# Changing a nanobody against an AraC/XylS-type domain

The nanobody covers a surface of helices and loops on an HTH araC/xylS-type domain-containing protein from Stenotrophomonas. There, a loop bearing cysteine and phenylalanine side chains lies among charged and polar residues.

Target sequence: MRRAIDYIEQHLYEPVCVEQLAAAACMSRFHFARTFRAHTGLSPMEYLRQRRIEQARHLLREGGRKVCQVASDLCFFDQSHFVRSFRRATGCTPARYAAAARAA

Starting nanobody: QVQLQESGGGLVQAGGSLRLSCAASGYSPSDYDMGWYRQAPGKEREFVAAIYWDDRLSYADSVKGRFTISRDNAKNTVYLQMNSLKPEDTAVYYCAAKDRSSGMLSYWGQGTQVTVSS

Computed backbone of the complex, before any changes:
Amino acid sequence: MRRAIDYIEQHLYEPVCVEQLAAAACMSRFHFARTFRAHTGLSPMEYLRQRRIEQARHLLREGGRKVCQVASDLCFFDQSHFVRSFRRATGCTPARYAAAARAA
Amino acid sequence: QVQLQESGGGLVQAGGSLRLSCAASGYSPSDYDMGWYRQAPGKEREFVAAIYWDDRLSYADSVKGRFTISRDNAKNTVYLQMNSLKPEDTAVYYCAAKDRSSGMLSYWGQGTQVTVSS
């Protein structure tokens, strides 16, 4: 499990599939997905999404990037998917989050 | 195993046209959102076009009106018709698919080079 989590941390800015994570853990895809959920409470791709949203918070606080570029950098399919995921995880839109970070 | 294979790239003069193809295996493109992205040397990766499972289309402003995305469900293939090509369109073009359970890109092809000379 640690090797798969390390792989996730090292590849936040690159496309990642479940097959790559399972290979990093030296497991078949089926056993990996079940074991990962048992250890973390999340599917592998849900865990990856949460990590990417946390990284997005850091990028938005730094400023200097458009929301669409942050979504692309972190390999969301498009801006709409990123905004939806960000809002679900944080309670506000990326644009509103970035504005609040500048005001603080 | 999911595989995406691009073809149709090449060298073309400005004003010309190319049609890129993306053959998918391991799942049907009509069940997933599929897209085209491009990256020029020294530049960031850029969204170009997407076709969604419900047949909605999306385009980057820089290609709107010139590029058309479509699919052929019988061949499991997504196309990008590129017309009125400009030198600024020169890049490696990637076909990509999102993971079915997330909103993130999980599968990319090898890329196909498009070069537009003036």
């Amino acid at each position: 499990m640690r090797r798969a989590i390390d792989y996730i941390e090292q590849h936040l800015y690159e496309p990642v599939c479940v097959e790559q994570l399972a290979a990093a853990a030296c497991m078949s895809r089926f056993h990996f997905a079940r074991t990962f959920r048992a250890h973390t409470g999340l599917s592998p791709m849900e865990y990856l999404r949460q990590r990417r949203i946390e990284q997005a918070r850091h990028l938005l606080r730094e400023g200097g990037r458009k929301v669409c570029q942050v979504a692309s950098d972190l390999c969301f399919f498009d801006q709409s998917h990123f905004v939806r995921s960000f809002r679900r995880a944080t309670g506000c839109t990326p644009a509103r989050y970035a504005a609040a970070a500048r005001a603080a | 195993q999911v595989q995406l294979q691009e073809s149709g790239g090449g060298l073309v003069q400005a004003g010309g046209s190319l049609r890129l193809s993306c053959a998918a295996s391991g799942y049907s493109p009509s069940d997933y959102d599929m897209g085209w992205y491009r990256q020029a040397p020294g530049k960031e990766r850029e969204f170009v076009a997407a076709i969604y499972w419900d047949d909605r289309l999306s385009y980057a402003d820089s290609v709107k009106g010139r590029f058309t995305i479509s699919r052929d469900n019988a061949k499991n293939t997504v196309y990008l018709q590129m017309n009125s090509l400009k030198p600024e369109d020169t890049a490696v073009y990637y076909c990509a698919a999102k993971d079915r359970s997330s909103g993130m890109l999980s599968y990319w092809g090898q890329g196909t080079q498009v070069t537009v000379s003036s």

All structures and outcomes here are model predictions, not experimental results. Numbering is sequential along each chain and follows no antibody scheme. Every change is in the binder, and each variant is compared with the parent sequence, the best design so far.

## Ser58 to Asn, Gly103 to Asp

Ser58 in CDR2 has no steady target contact, while Gly103 in CDR3 forms a backbone hydrogen bond with target Phe77. The pair gives a large predicted gain, and both changes are kept.

Asn58 hydrogen-bonds to target Asp78. Asp103 retains the backbone bond, packs against target Arg49, Phe76 and His81, and adds a salt bridge to Arg49 and a hydrogen bond to Ser85. An acid plausibly suits this basic neighborhood, though neither change is tested alone.

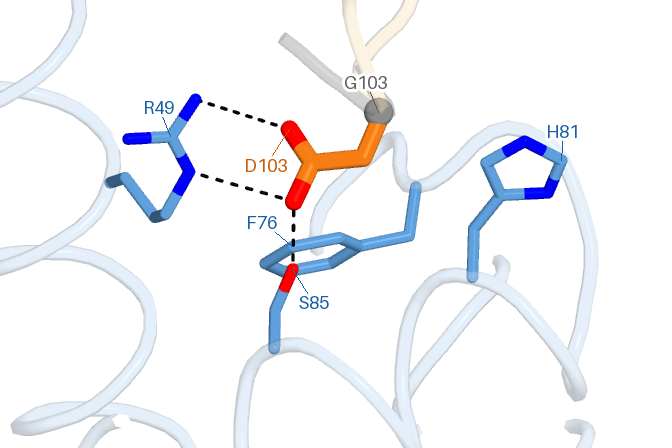
Gly103 to Asp beside target Arg49, Phe76, His81 and Ser85, with the old side chain gray, the new one orange and target residues blue. In every panel, a dashed line is a polar contact in that particular model; the text counts only contacts that most of the models share.

## Asp33 to Asn

Asp33 in CDR1 rests against target Phe77. Predicted affinity is much lower with the amide.

Asn33 still touches Phe77, but binder Phe47 and Asn58 lose their contacts with target Asp78. The charge may help position neighboring binder residues.

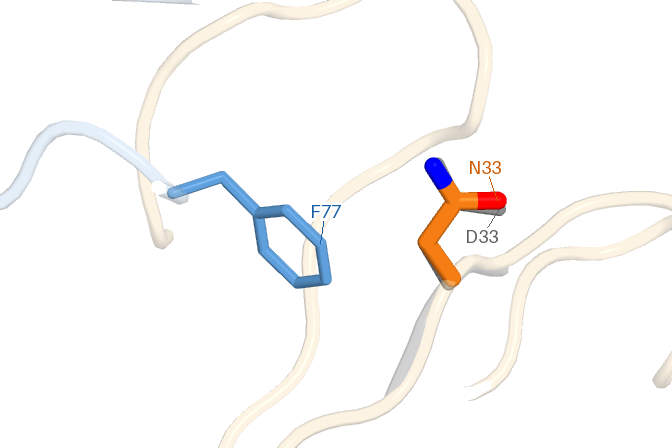
Asp33 to Asn beside target Phe77.

## Leu105 to Ile

Leu105 in CDR3 lies against target Pro15, Cys75 and Phe77, and bonds backbone to backbone with Cys75. Predicted affinity is higher, so Ile105 joins the parent sequence.

The contacts are unchanged and do not explain the result. Isoleucine's beta branching may favor the backbone shape needed here.

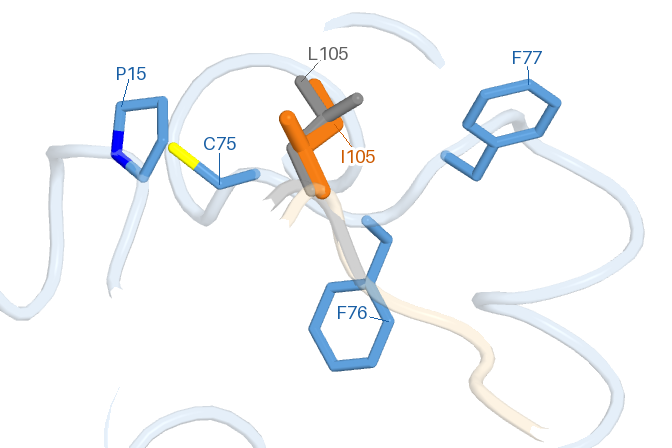
Leu105 to Ile among target Pro15, Cys75, Phe76 and Phe77.

## Ser28 to Ala

Ser28 in CDR1 makes no lasting contact with the target. Predicted affinity is about the same, and serine stays. Alanine also sits clear of the interface, so the hydroxyl appears dispensable.

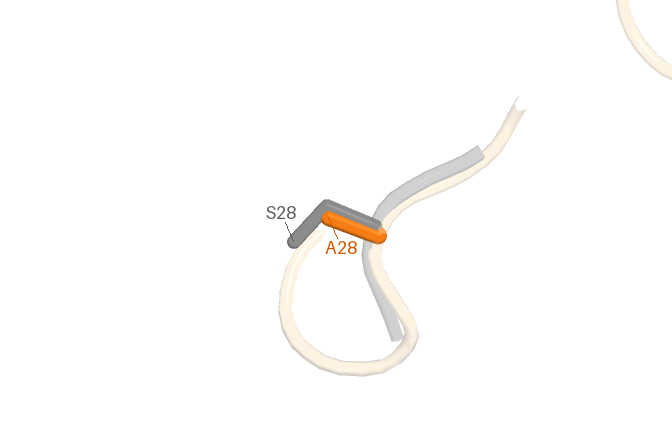
Ser28 to Ala, with no target residue close enough to draw.

## Lys98 to Leu

Lys98 in CDR3 packs against target Phe77 and His81 and hydrogen-bonds to the histidine. The variant shows a large predicted loss.

Leucine preserves the packing but cannot make that bond. Binder Asp103 switches its salt bridge from target Arg49 to Arg84, and binder Tyr107 loses its bond to target Glu19. In this parent sequence, lysine may support the loop's polar contacts.

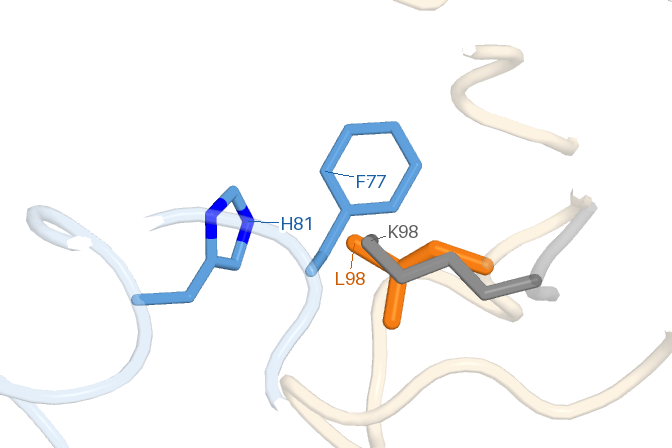
Lys98 to Leu beside target Phe77 and His81.

## Tyr52 to Ala, Ile105 to Phe, Ser106 to Ala

Tyr52 in CDR2 touches target Phe77 and hydrogen-bonds to Asp78. Ile105 meets target Pro15, Cys75 and Phe77, and Ser106 in CDR3 meets target Cys17. Together, the changes make predicted affinity much lower.

Ala52 scarcely reaches Phe77, Phe105 stops packing against Pro15 and Cys75, and Ala106 still meets Cys17. Framework contacts with target Phe77 and Gln69 also disappear. Either the missing tyrosine or the bulky phenylalanine could be responsible.

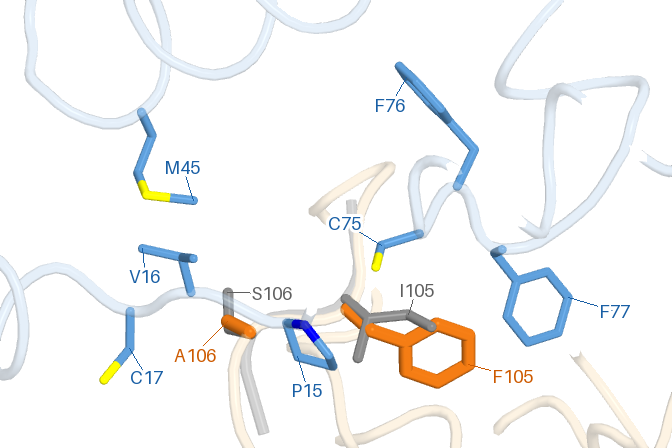
Ile105 to Phe and Ser106 to Ala near target Pro15, Cys17, Cys75 and Phe77.

## Ser28 to Thr

Ser28 lies away from the target. Threonine leaves predicted affinity essentially level and is not kept. It finds no steady partner either, suggesting that this position tolerates small side chains.

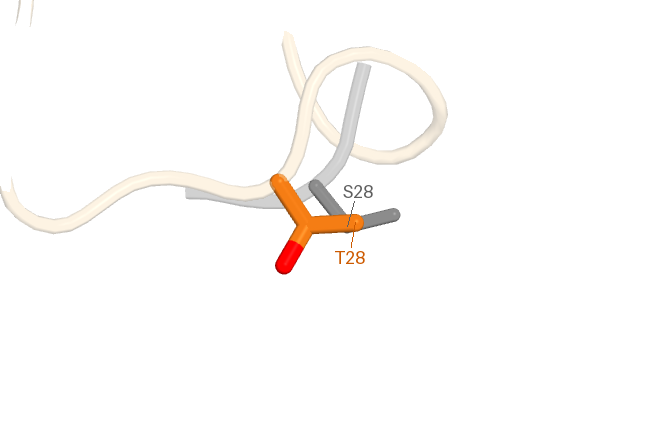
Ser28 to Thr, with no target residue within drawing range.

## Asp55 to Gly, Lys98 to Leu

Asp55 in CDR2 has no stable contact, while Lys98 touches target Phe77 and bonds to His81. A large predicted loss follows.

Gly55 gains no partner, Leu98 lacks the hydrogen bond, and binder Asp103 again trades target Arg49 for Arg84. Leucine alone is similarly costly in this parent sequence, so it probably accounts for the result.

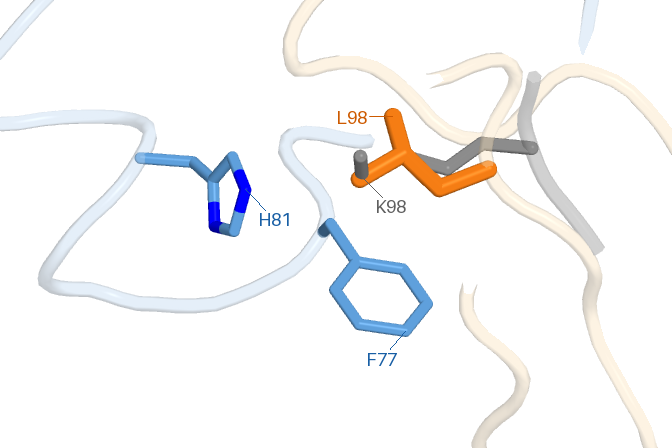
Lys98 to Leu next to target Phe77 and His81.

## Tyr32 to Arg, Trp53 to Arg, Ser106 to Gly

Neither Tyr32 in CDR1 nor Trp53 in CDR2 steadily touches the target, and Ser106 rests on target Cys17. The result is a predicted gain, and all three changes carry forward.

Neither arginine finds a steady partner, and Gly106 only grazes target Val16 and Cys17. Binder Asp99 and Met104 now reach target Met45, while binder Asp103 loses its Arg49 salt bridge and Phe76 packing. Glycine may let CDR3 settle differently, but its contribution is not isolated.

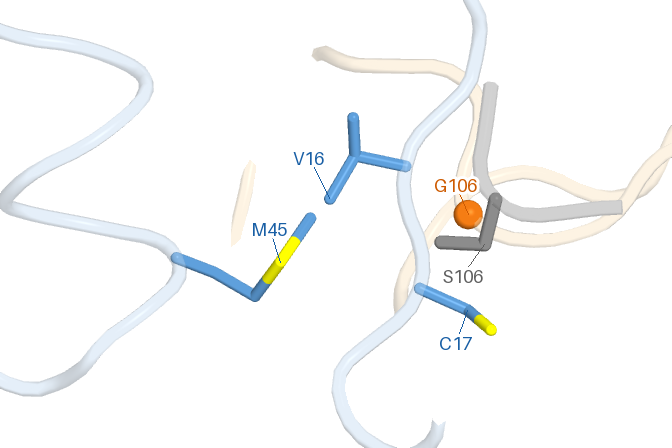
Ser106 to Gly near target Val16, Cys17 and Met45.

## Lys98 to Leu, with Arg32, Arg53 and Gly106 present

Lys98 now packs against target Phe77 and His81 without a hydrogen bond. Predicted affinity is higher, and Leu98 enters the parent sequence.

Leucine keeps that packing, binder Ser101 gains a backbone bond to target Arg49, and binder Ser102 reaches target Met45. The lysine's bond and the Asp103 bridge to Arg49 are already absent, so leucine probably has less to disrupt. A change's effect can depend on the surrounding sequence.

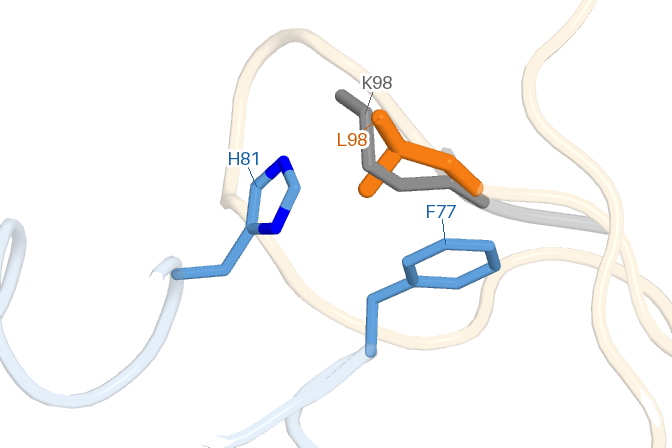
Lys98 to Leu against target Phe77 and His81.

## Asp33 to Arg, Tyr52 to Arg

Both original residues flank target Phe77, and Tyr52 also bonds to target Asp78. The variant's predicted affinity is far lower.

Arg33 adds a hydrogen bond to target His81. Binder Arg52 forms a salt bridge with Asp78 and bonds to target Ser80, but leaves Phe77 and approaches target Arg84, which loses its bridge to binder Asp103. Charge repulsion and lost aromatic packing may outweigh the new bonds.

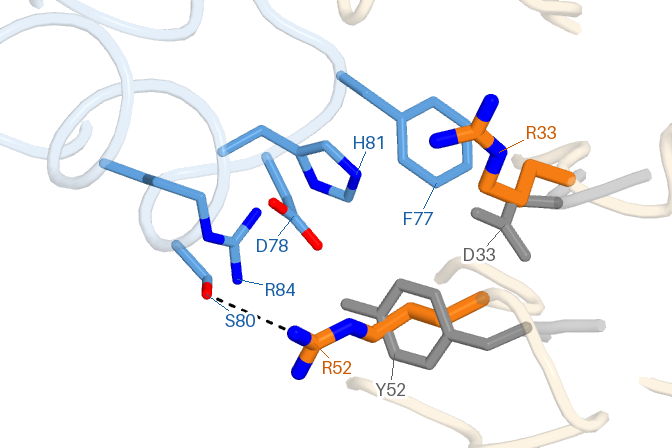
Tyr52 to Arg and Asp33 to Arg near target Phe77, Asp78, Ser80, His81 and Arg84.

## Met34 to Ser, Ile105 to Val

Met34 in CDR1 only brushes target Phe77, while Ile105 packs against target Cys75 and bonds to its backbone. This pair brings a predicted loss.

Ser34 remains marginal. Val105 keeps the backbone bond but packs against Phe77 instead of Cys75, perhaps because it is too short to fill the same space.

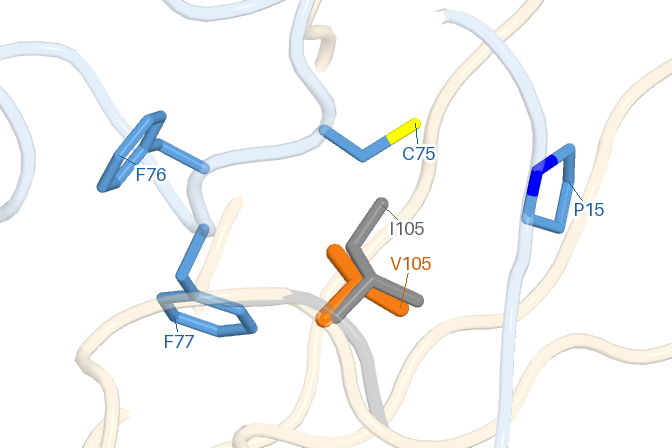
Ile105 to Val among target Pro15, Cys75, Phe76 and Phe77.

## Ser101 to Tyr

Ser101 in CDR3 hydrogen-bonds through its backbone to target Arg49. With tyrosine, predicted affinity is lower.

Tyr101 hardly touches Arg49, and binder Asp99 loses contact with target Met45. The large ring may shift the loop away from its partners.

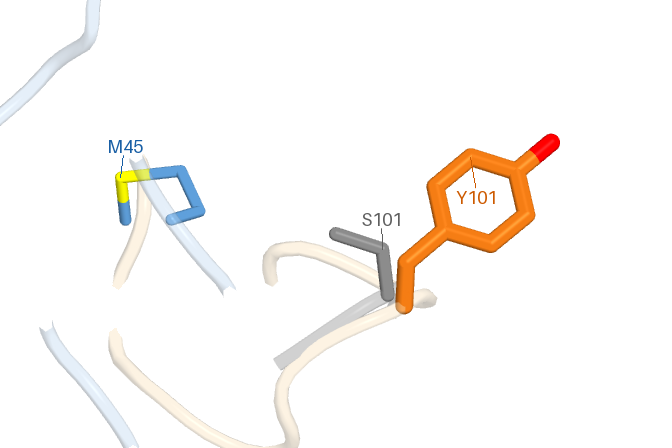
Ser101 to Tyr near target Met45.

## Ser28 to Asp, Arg32 to Tyr, Ile105 to Val

Ser28 and Arg32 have no regular target partners, and Ile105 sits against target Cys75. The combination produces a large predicted loss.

Asp28 and Tyr32 stay out of steady contact. Val105 again exchanges Cys75 packing for Phe77, and binder Tyr107 loses its bond to target Glu19. The more negative CDR1 may add to the cost, though the contacts cannot confirm this.

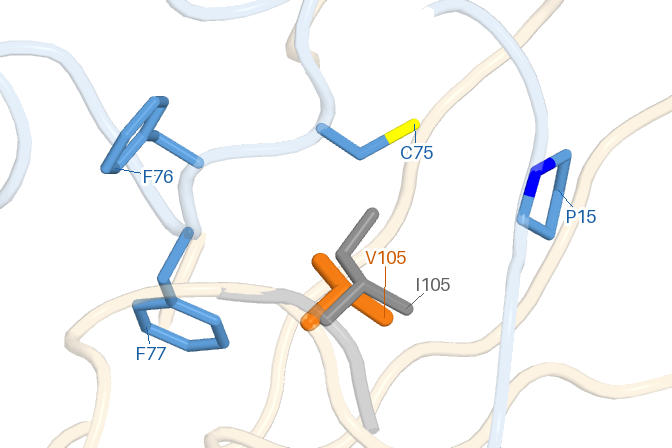
Ile105 to Val near target Pro15, Cys75, Phe76 and Phe77.

## Met104 to Lys

Met104 in CDR3 nestles among target Met45, Leu48, Arg49, Arg52 and Phe76. Predicted affinity is much lower.

The variant has no reliable modelled placement, so its contacts are unknown. A positive charge is likely a poor match for a hydrophobic pocket bordered by arginines.

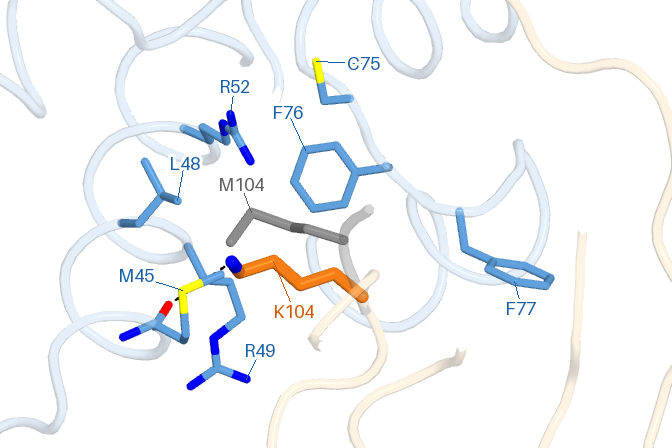
Met104 to Lys among target Met45, Leu48, Arg49, Arg52 and Phe76.

## Ala50 to Met, Ser101 to Met, Ser102 to Tyr

Ala50 in CDR2 touches target Phe77. In CDR3, Ser101 bonds to target Arg49 and Ser102 touches target Met45. The predicted loss is large.

The modelled complex is too uncertain to assign contacts. Every change adds bulk, so crowding is plausible, but no single one can be blamed.

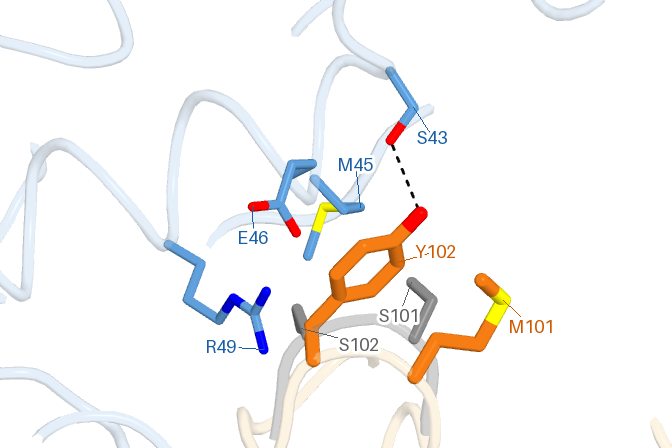
Ser102 to Tyr and Ser101 to Met near target Ser43, Met45, Glu46 and Arg49.

## Ile105 to Val

Ile105 holds target Cys75 through both packing and a backbone bond. Valine alone makes predicted affinity lower.

The bond survives, but packing moves to target Phe77, and framework Arg45 of the binder loses a backbone bond to target Ser72. Isoleucine's extra carbon appears to matter for the fit against Cys75.

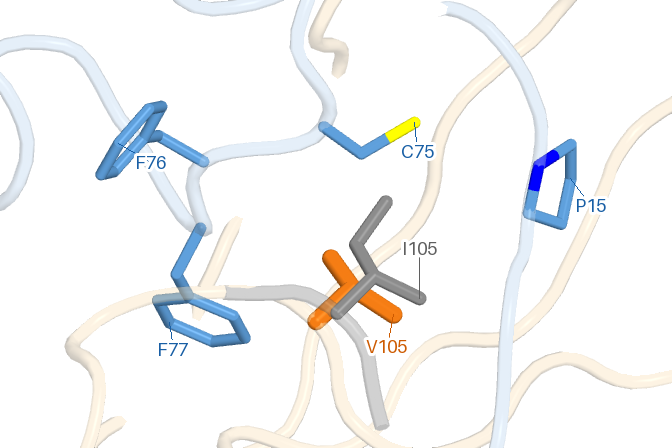
Ile105 to Val beside target Pro15, Cys75, Phe76 and Phe77.

## Tyr52 to Thr, Leu98 to Ala

Tyr52 contacts target Phe77 and Asp78, and Leu98 contacts target Phe77 and His81. Shortening both gives a large predicted loss.

Thr52 has no steady contact, and Ala98 touches only Phe77. Binder Ser101 and Asp103 lose their links to target Arg49 and Arg84, respectively. The smaller side chains probably leave gaps around Phe77 and His81.

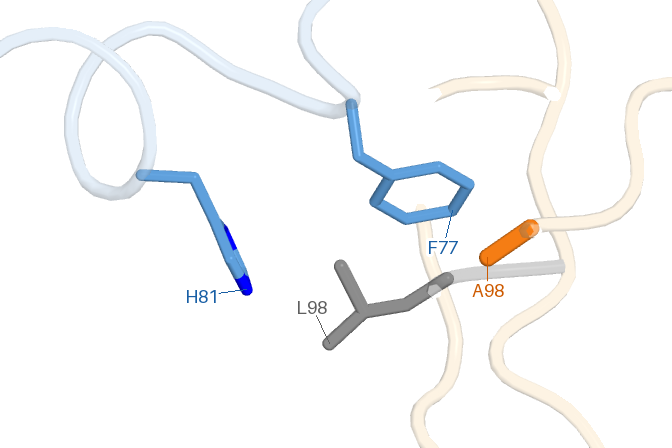
Leu98 to Ala beside target Phe77 and His81.

## What this target wants from a binder

The best design carries Arg32, Arg53, Asn58, Leu98, Asp103, Ile105 and Gly106. Its predicted affinity is much higher than the starting nanobody's, and its interface is modelled with confidence.

Final nanobody: QVQLQESGGGLVQAGGSLRLSCAASGYSPSDRDMGWYRQAPGKEREFVAAIYRDDRLNYADSVKGRFTISRDNAKNTVYLQMNSLKPEDTAVYYCAALDRSSDMIGYWGQGTQVTVSS

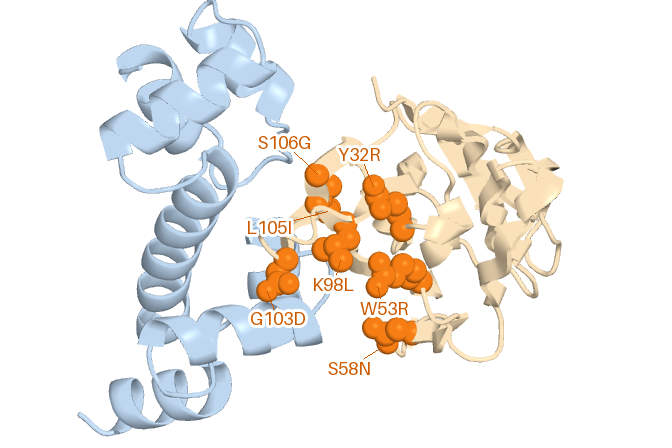
The final complex, with the target pale blue, the binder pale orange and side chains that differ from the start as orange spheres.

The predictions favor enclosing target Phe77 with binder Asp33, Tyr37, Ala50, Tyr52 and Leu98. Position 33 prefers the acid, and every variant replacing Tyr52 fares poorly, although each includes other changes. Leucine at 98 is favored only once Arg32, Arg53 and Gly106 are present.

In CDR3, the predictions favor backbone bonds from binder positions 103 and 105 to target Phe77 and Cys75. They also favor an acid at 103 near target Arg84 and Ser85, hydrophobic methionine in the pocket at 104, and isoleucine over leucine or valine at 105. Binder position 28 tolerates alanine or threonine.

The changes to avoid, on these predictions, are a positive charge at 104, bulk at 101, shortening at 105, and thinning the packing around target Phe77, even in exchange for new polar bonds.